# Minibinder variants against Desulfovibrio Cse2/CasB

The target was the type I-E CRISPR-associated protein Cse2/CasB from Desulfovibrio.

Target sequence: MENKELTRSQRFVAAVLARCREDKGFAARLRRADNPDTEHYAYGLLVAFGIALERDGERRAHALIGASLSRGKREQDGTLGLGEALRRCVESEEQGEARLRRMLACRSQEEACRMLRPLLALIASRDMPLCHARLLDDLLAFHFDDARRRICLRWAQEFYGKPVPAEPVPGGEEGACDI

Starting binder sequence: SNLTIPELKAQFKREARRYTAIGKKILAAGGDNAEEQPIELDKKMDEYVAKYLKELAELEAAQ

Folding the sequences together gives this model.
Amino acid sequence: MENKELTRSQRFVAAVLARCREDKGFAARLRRADNPDTEHYAYGLLVAFGIALERDGERRAHALIGASLSRGKREQDGTLGLGEALRRCVESEEQGEARLRRMLACRSQEEACRMLRPLLALIASRDMPLCHARLLDDLLAFHFDDARRRICLRWAQEFYGKPVPAEPVPGGEEGACDI
Amino acid sequence: SNLTIPELKAQFKREARRYTAIGKKILAAGGDNAEEQPIELDKKMDEYVAKYLKELAELEAAQ
């Protein structure tokens, strides 16, 4: 049975992916939108999606996610939460824990978006199937204290959760994670 | 341009709000071609942003 209602974040992600597939110039410009100086490259996309540019949190989060999607090579959104995507990008928990801790320490959406920029670049460079729609929803809710705490707990749980039996990782080093 | 820098910025804010309102109406209406209409609006806004930034740079250089 078809779910006839995608969430707003899911629709945004789908629209960005479709547009980047059809227009490589758009994708190239959008890649820059995760930087305040070049955020304006996302403005057309944002207004067409009904996002008020003066709402800083909404503008920033959508521009960041759009830029990340434009860097990826995937045709559809991924399924991994942020914590799991980060864990898969590193060889051991130790290598990723400092980055995770910086995310868990964020107290504002602006700070979270700033810390995410290099993480999203890493995730995209490794072609990890991150669920951008869920991350966007998380960022849009991040200014509520209760939501922020639940989101950060979930990111930690995703990072430290059970290893998923999956495709072999080339050159993986499993011994580092034995303890 | 005949506008001062503050006037140009105020004009940009008004136009951005107008485009956003159009985008919201298109999305709320739905329909078979809802995705095509936002793409055309996106392109029009991109053209306006490029024009705005060029005019702003020219005014700033003139001062």
């Amino acid at each position: 049975m078809e779910n006839k209602e995608l969430t707003r974040s899911q629709r945004f992600v789908a629209a960005v992916l479709a547009r980047c597939r059809e227009d490589k110039g758009f994708a190239a410009r959008l890649r820059r939108a995760d930087n305040p100086d070049t955020e304006h490259y996302a403005y057309g996309l944002l207004v067409a999606f009904g996002i008020a540019l003066e709402r800083d949190g909404e503008r920033r989060a959508h521009a960041l996610i759009g830029a990340s999607l434009s860097r990826g090579k995937r045709e559809q959104d991924g399924t991994l939460g942020l914590g799991e995507a980060l864990r898969r990008c590193v060889e051991s928990e130790e290598q990723g824990e400092a980055r995770l801790r910086r995310m868990l320490a964020c107290r504002s959406q602006e700070e979270a978006c700033r810390m995410l920029r290099p993480l999203l670049a890493l995730i995209a460079s490794r072609d990890m199937p991150l669920c951008h729609a869920r991350l966007l929803d998380d960022l849009l809710a991040f200014h509520f204290d209760d939501a922020r705490r639940r989101i950060c707990l979930r990111w930690a749980q995703e990072f430290y959760g059970k290893p998923v039996p999956a495709e072999p990782v080339p050159g993986g080093e499993e011994g580092a994670c034995d303890i | 341009s005949n506008l001062t820098i503050p006037e140009l910025k105020a004009q940009f804010k008004r136009e951005a709000r107008r485009y956003t309102a159009i985008g919201k109406k298109i999305l709320a209406a739905g329909g078979d071609n809802a995705e095509e209409q936002p793409i055309e609006l996106d392109k029009k806004m991109d053209e306006y942003v490029a024009k705005y930034l060029k005019e702003l740079a020219e005014l700033e250089a003139a001062q």

All structures and outcomes here were predicted by a model rather than measured, and real binding may differ.

1. The first design carried L53N, in helix 2 of the binder, where Leu53 rested against target His40. Predicted affinity fell, and the starting sequence remained the parent. The variant could not be placed reliably on the target, so the contacts of Asn53 were unknown. A smaller, polar side chain probably covered the histidine ring less well.

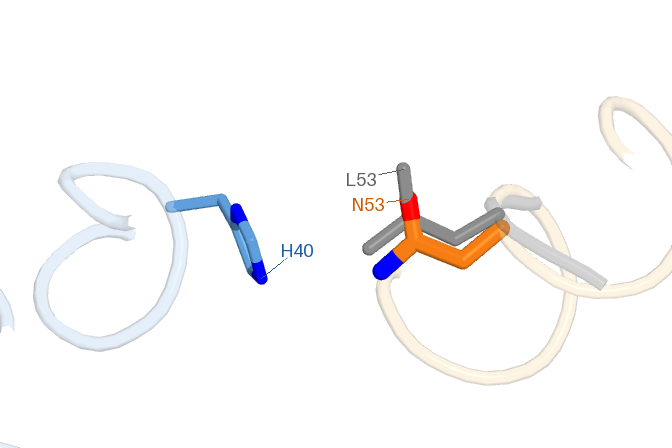
L53N beside target His40, with the variant overlaid on the parent's pose, the old side chain in gray, the new one in orange and the target residue in blue. The close-ups each come from a single predicted structure, whose polar contacts are dashed; a bond that most other predictions lack is treated as absent in the text.

2. L53E replaced the same leucine, the partner of target His40, with glutamate. Computed binding went down, and the mutation was dropped. Again no dependable binding mode emerged. With both an amide and an acid disfavored, the position appeared to need a nonpolar surface against the histidine.

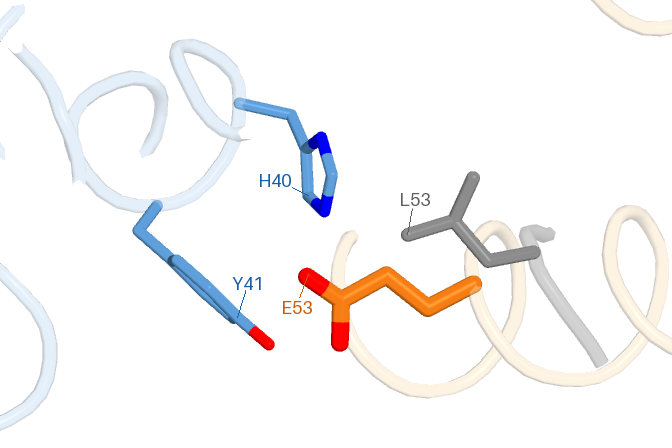
L53E, shown with target His40 and Tyr41.

3. G23L added a side chain in helix 1, where binder Gly23 only grazed target Val47, Ala48 and Gly50. The design was inferior to the parent by the score and was set aside. Its position on the target was uncertain. Glycine may have let the helix lie close to the target, in a space too tight for leucine.

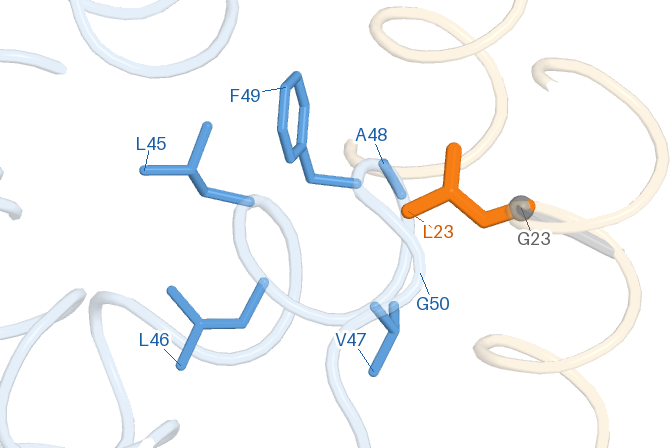
G23L overlaid on the parent's pose, with the target stretch from Leu45 to Gly50.

4. M45F changed binder Met45, which lay in helix 2 against target Tyr43, Gly44 and Val47. Predicted affinity rose sharply, and this design became the parent. Phe45 retained those partners and also reached target Leu53, in the loop after the target helix. A broad, rigid ring likely filled the nonpolar hollow beside Gly44 better than flexible methionine did.

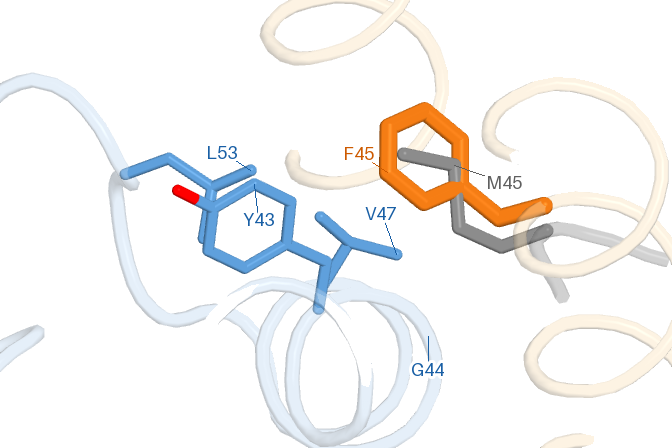
M45F among target Tyr43, Gly44, Val47 and Leu53.

5. F45L exchanged the binder ring that touched target Tyr43, Gly44, Val47 and Leu53 for a branched aliphatic side chain. The result was expected to be a much weaker binder, so Phe45 stayed. The model gave no trustworthy arrangement of the complex. Since leucine and methionine are both hydrophobic, the advantage of phenylalanine seemed to come from its size or flat aromatic shape.

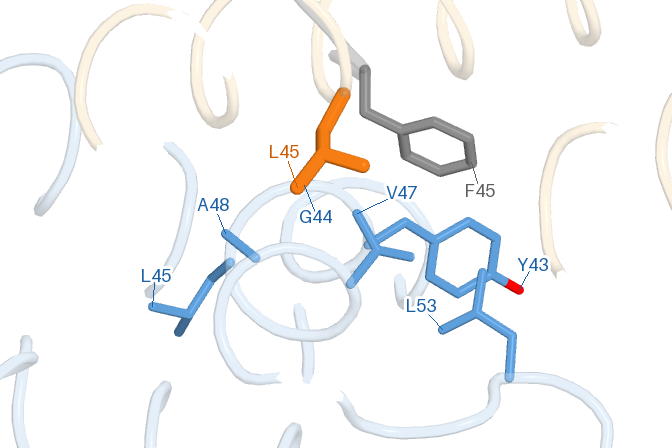
F45L superimposed on the parent's pose, with target residues including Tyr43, Gly44, Val47 and Leu53.

6. F45A cut binder Phe45, seated on that same target patch, down to a methyl group. Computed binding dropped steeply, and the parent was retained. Ala45 could not be assigned contacts with any confidence. Alanine presumably left the hollow empty, consistent with phenylalanine outranking both methionine and leucine.

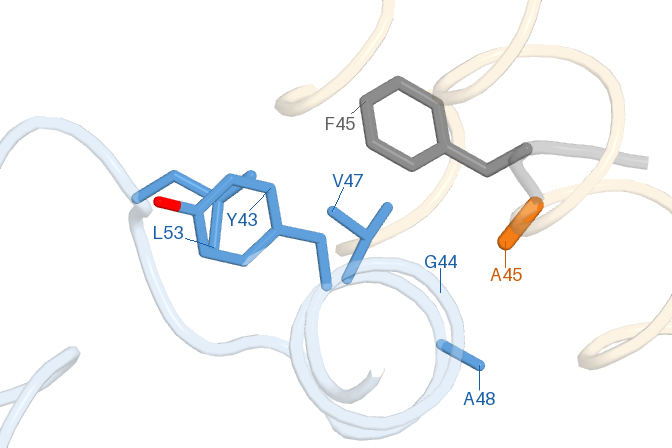
F45A with target Tyr43, Gly44, Val47, Ala48 and Leu53.

7. L27D put a charge near the end of helix 1, where binder Leu27 leaned on target Phe49. The mutation was expected to reduce affinity greatly and was not kept. Asp27 formed a salt bridge with target Arg11, but the packing against Phe49 was gone. An ion pair at the surface, competing with water, probably could not repay the loss of that hydrophobic contact.

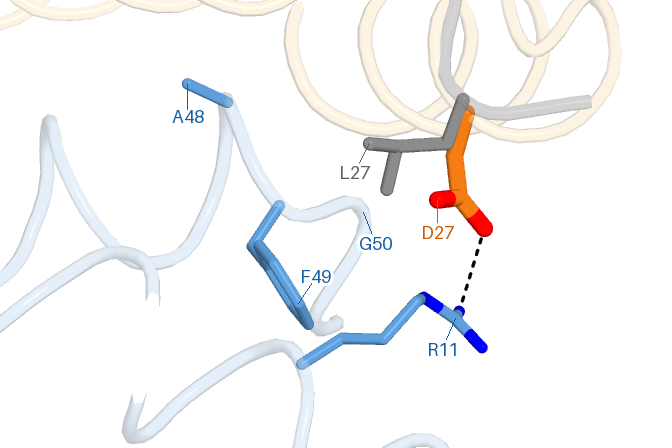
L27D near target Arg11, Ala48, Phe49 and Gly50.

8. P38I replaced a proline early in binder helix 2 that only brushed target Ala48 in the parent. Computed binding went up, and Ile38 was carried forward with Phe45. The isoleucine packed against both Ala48 and Phe49. Elsewhere, binder Lys43 gained contact with target Arg19 and a salt bridge to target Glu22, and binder Asp46 paired with Arg19. Binder Thr20 lost a hydrogen bond to the backbone of target Ile51, and binder Ile39 came away from Arg19. Better nonpolar coverage was a likely cause, though removing a proline may also have made the helix more regular.

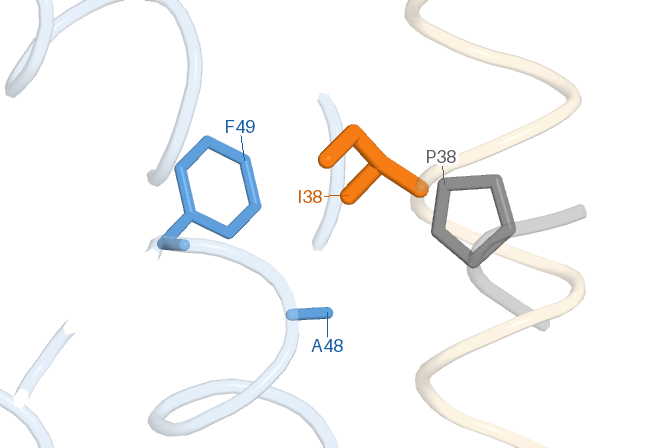
P38I next to target Ala48 and Phe49.

9. D42W altered binder Asp42 in helix 2. The aspartate formed a salt bridge with target Arg19, sat against target Gly44 and Leu45, and hydrogen-bonded to the Leu45 backbone. By the score this design was inferior, and the parent stood. Trp42 spread over target Ala15, Arg19, Phe26, Gly44 and Leu45 but made neither polar interaction, and the bridge from binder Lys43 to target Glu22 also disappeared. The wider footprint was apparently worth less than a carboxylate matched to both a charge and a backbone donor.

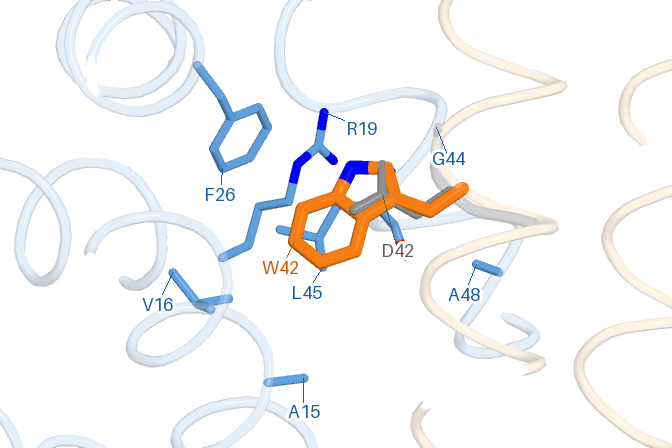
D42W with surrounding target residues, including Ala15, Arg19, Phe26, Gly44 and Leu45.

10. A34P introduced proline at the start of helix 2, where binder Ala34 made only glancing contact with target Arg11. Predicted affinity fell, so alanine was kept. Pro34 touched Arg11 just as lightly, and the contacts did not explain the result. An effect on the local backbone was possible.

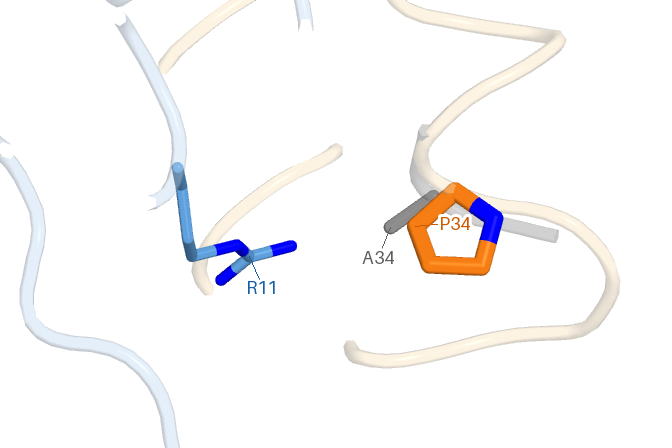
A34P and target Arg11.

11. D46Q lengthened and neutralized binder Asp46, a helix 2 residue that paired with target Arg19 and hydrogen-bonded to the backbone of target Gly44. This mutation was expected to enhance affinity, and it joined Ile38 and Phe45 in the parent. Gln46 gave up the salt bridge but bonded to the backbones of target His40 and Gly44, while lying against Tyr41 and Gly44. Binder Ile39 regained contact with Arg19, and binder Lys43 lost its contacts with target Arg19 and Glu22. The longer reach of glutamine, with an amide that can both donate and accept hydrogen bonds, probably suited this stretch of backbone.

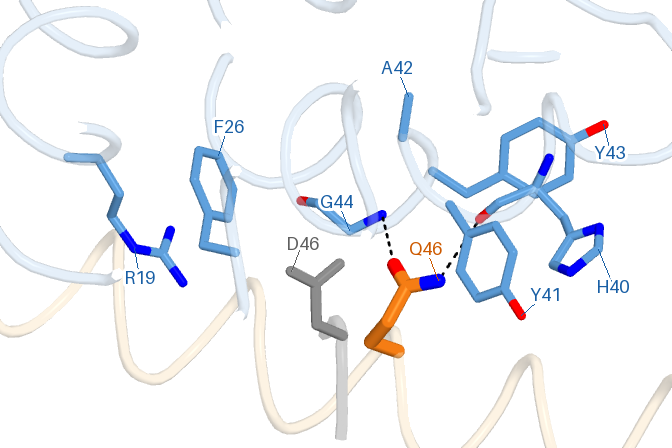
D46Q with target Arg19, Phe26 and the segment from His40 to Gly44.

12. V49L enlarged binder Val49, which touched target His40 and Tyr43 from helix 2. Computed binding went down by a wide margin, and valine was retained. Leu49 contacted only His40. Binder Phe45 lost target Leu53, and binder Gln46 traded its hydrogen bonds to His40 and Gly44 for one to the backbone of target Tyr41, although binder Lys43 recovered target Arg19 and Glu22. The longer side chain seemed to nudge its neighbors on the helix out of their favored positions.

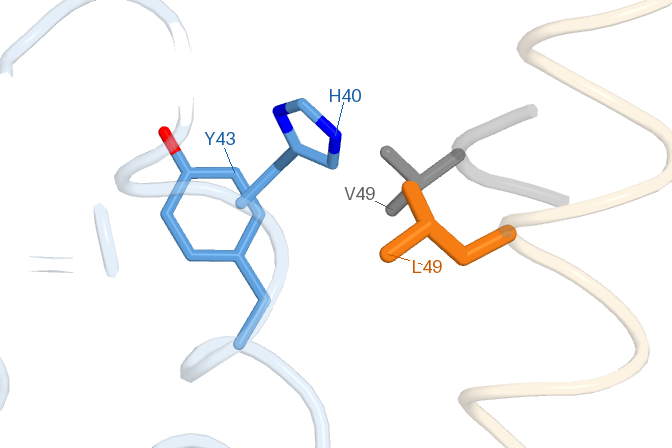
V49L beside target His40 and Tyr43.

13. D42W was made again, now in the parent containing Gln46. Binder Asp42 still had its salt bridge to target Arg19, its packing against target Gly44 and Leu45, and its bond to the Leu45 backbone. The design was far inferior by the score and was discarded. Trp42 lay against target Arg19, Phe26, Gly44 and Leu45, and binder Ile39 lost contact with Arg19. A loss in both backgrounds supported the idea that the polar bonds of aspartate mattered more than added bulk.

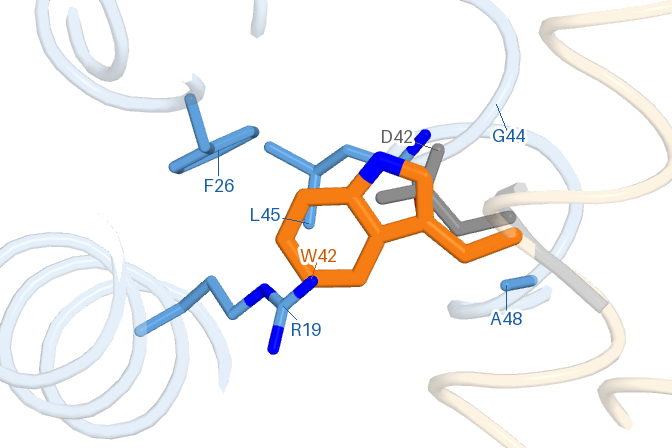
D42W with target Arg19, Phe26, Gly44, Leu45 and Ala48.

14. G23E placed an acid at binder Gly23, which in this parent lightly touched target Val47 and Ala48. Predicted affinity fell a long way, and glycine stayed. The binder adopted a different pose, in which Glu23 formed a salt bridge with target Arg150 and a hydrogen bond with target Gln157. As with leucine here, the original pose probably had no room for a sizable side chain, and the new polar contacts did not appear to compensate.

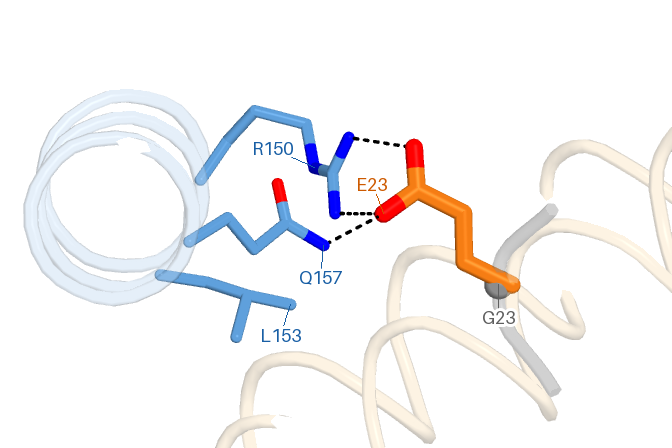
G23E with target Arg150, Leu153 and Gln157, with the parent binder overlaid on the new pose.

15. A16K put a long, charged side chain in helix 1, where binder Ala16 was in marginal contact with target Val47 and Leu53. This design was expected to be a far weaker binder, leaving the parent unchanged. Lys16 packed against Val47, and the binder shifted. Binder Glu35 gained a salt bridge to target Arg11 and contacts with target Ala14 and Ala15. However, binder Phe12 left target Tyr43 and Leu53, and binder Arg17 lost its bridge to target Glu54. Lysine likely fitted poorly in this small nonpolar space and pushed that part of helix 1 away.

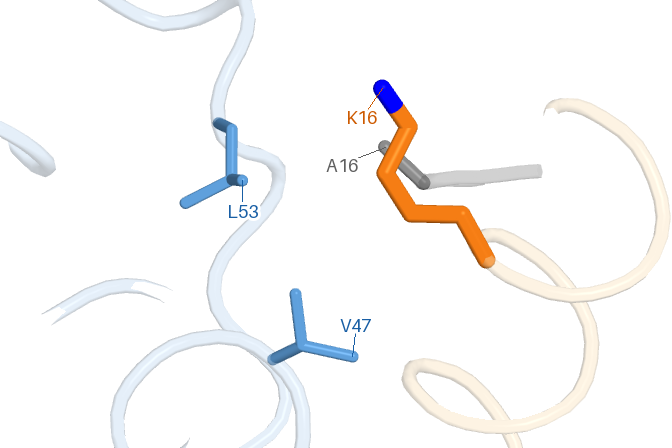
A16K near target Val47 and Leu53.

The best design overall was design 11, carrying P38I/M45F/D46Q. It was far superior to the starting binder by the score, and its interface was predicted with confidence.

Final binder sequence: SNLTIPELKAQFKREARRYTAIGKKILAAGGDNAEEQIIELDKKFQEYVAKYLKELAELEAAQ

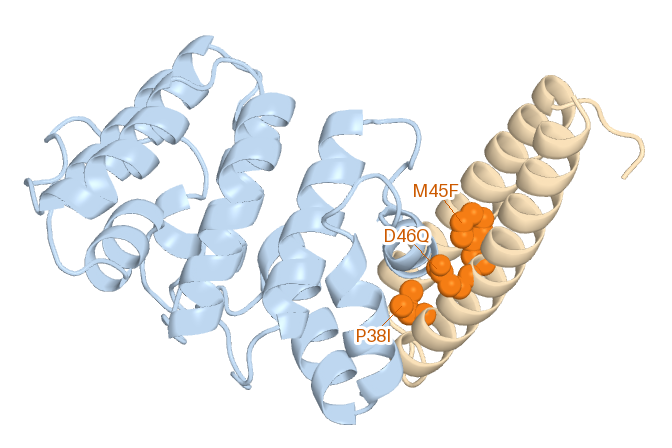
The final complex, with the target in pale blue, the binder in pale orange and the side chains of P38I/M45F/D46Q as orange spheres.

The predictions favored a binder whose two helices covered the target from His40 to Glu54. On helix 2, they favored an aromatic ring at position 45 against target Tyr43, Gly44, Val47 and Leu53, and isoleucine over proline at 38 against target Ala48 and Phe49. Compact valine at 49 and nonpolar leucine at 53 were preferred beside target His40. The favored polar residues both reached the target backbone: aspartate at 42, which also paired with target Arg19, and glutamine at 46.

On helix 1, the predictions favored leucine at 27 against target Phe49, with small residues at 16 and 23. Binder Phe12, Tyr19, Thr20 and Lys24 added packing, as did Ile39 and Leu41 on helix 2, and binder Arg17 paired with target Glu54, but these positions were not varied.

The changes to avoid, by these predictions, were smaller aliphatic residues at binder position 45, polar replacements at 27 or 53, added bulk at 16, 23 or 49, tryptophan at 42 and proline at 34. New salt bridges did not rescue computed binding when they came at the cost of the existing hydrophobic fit.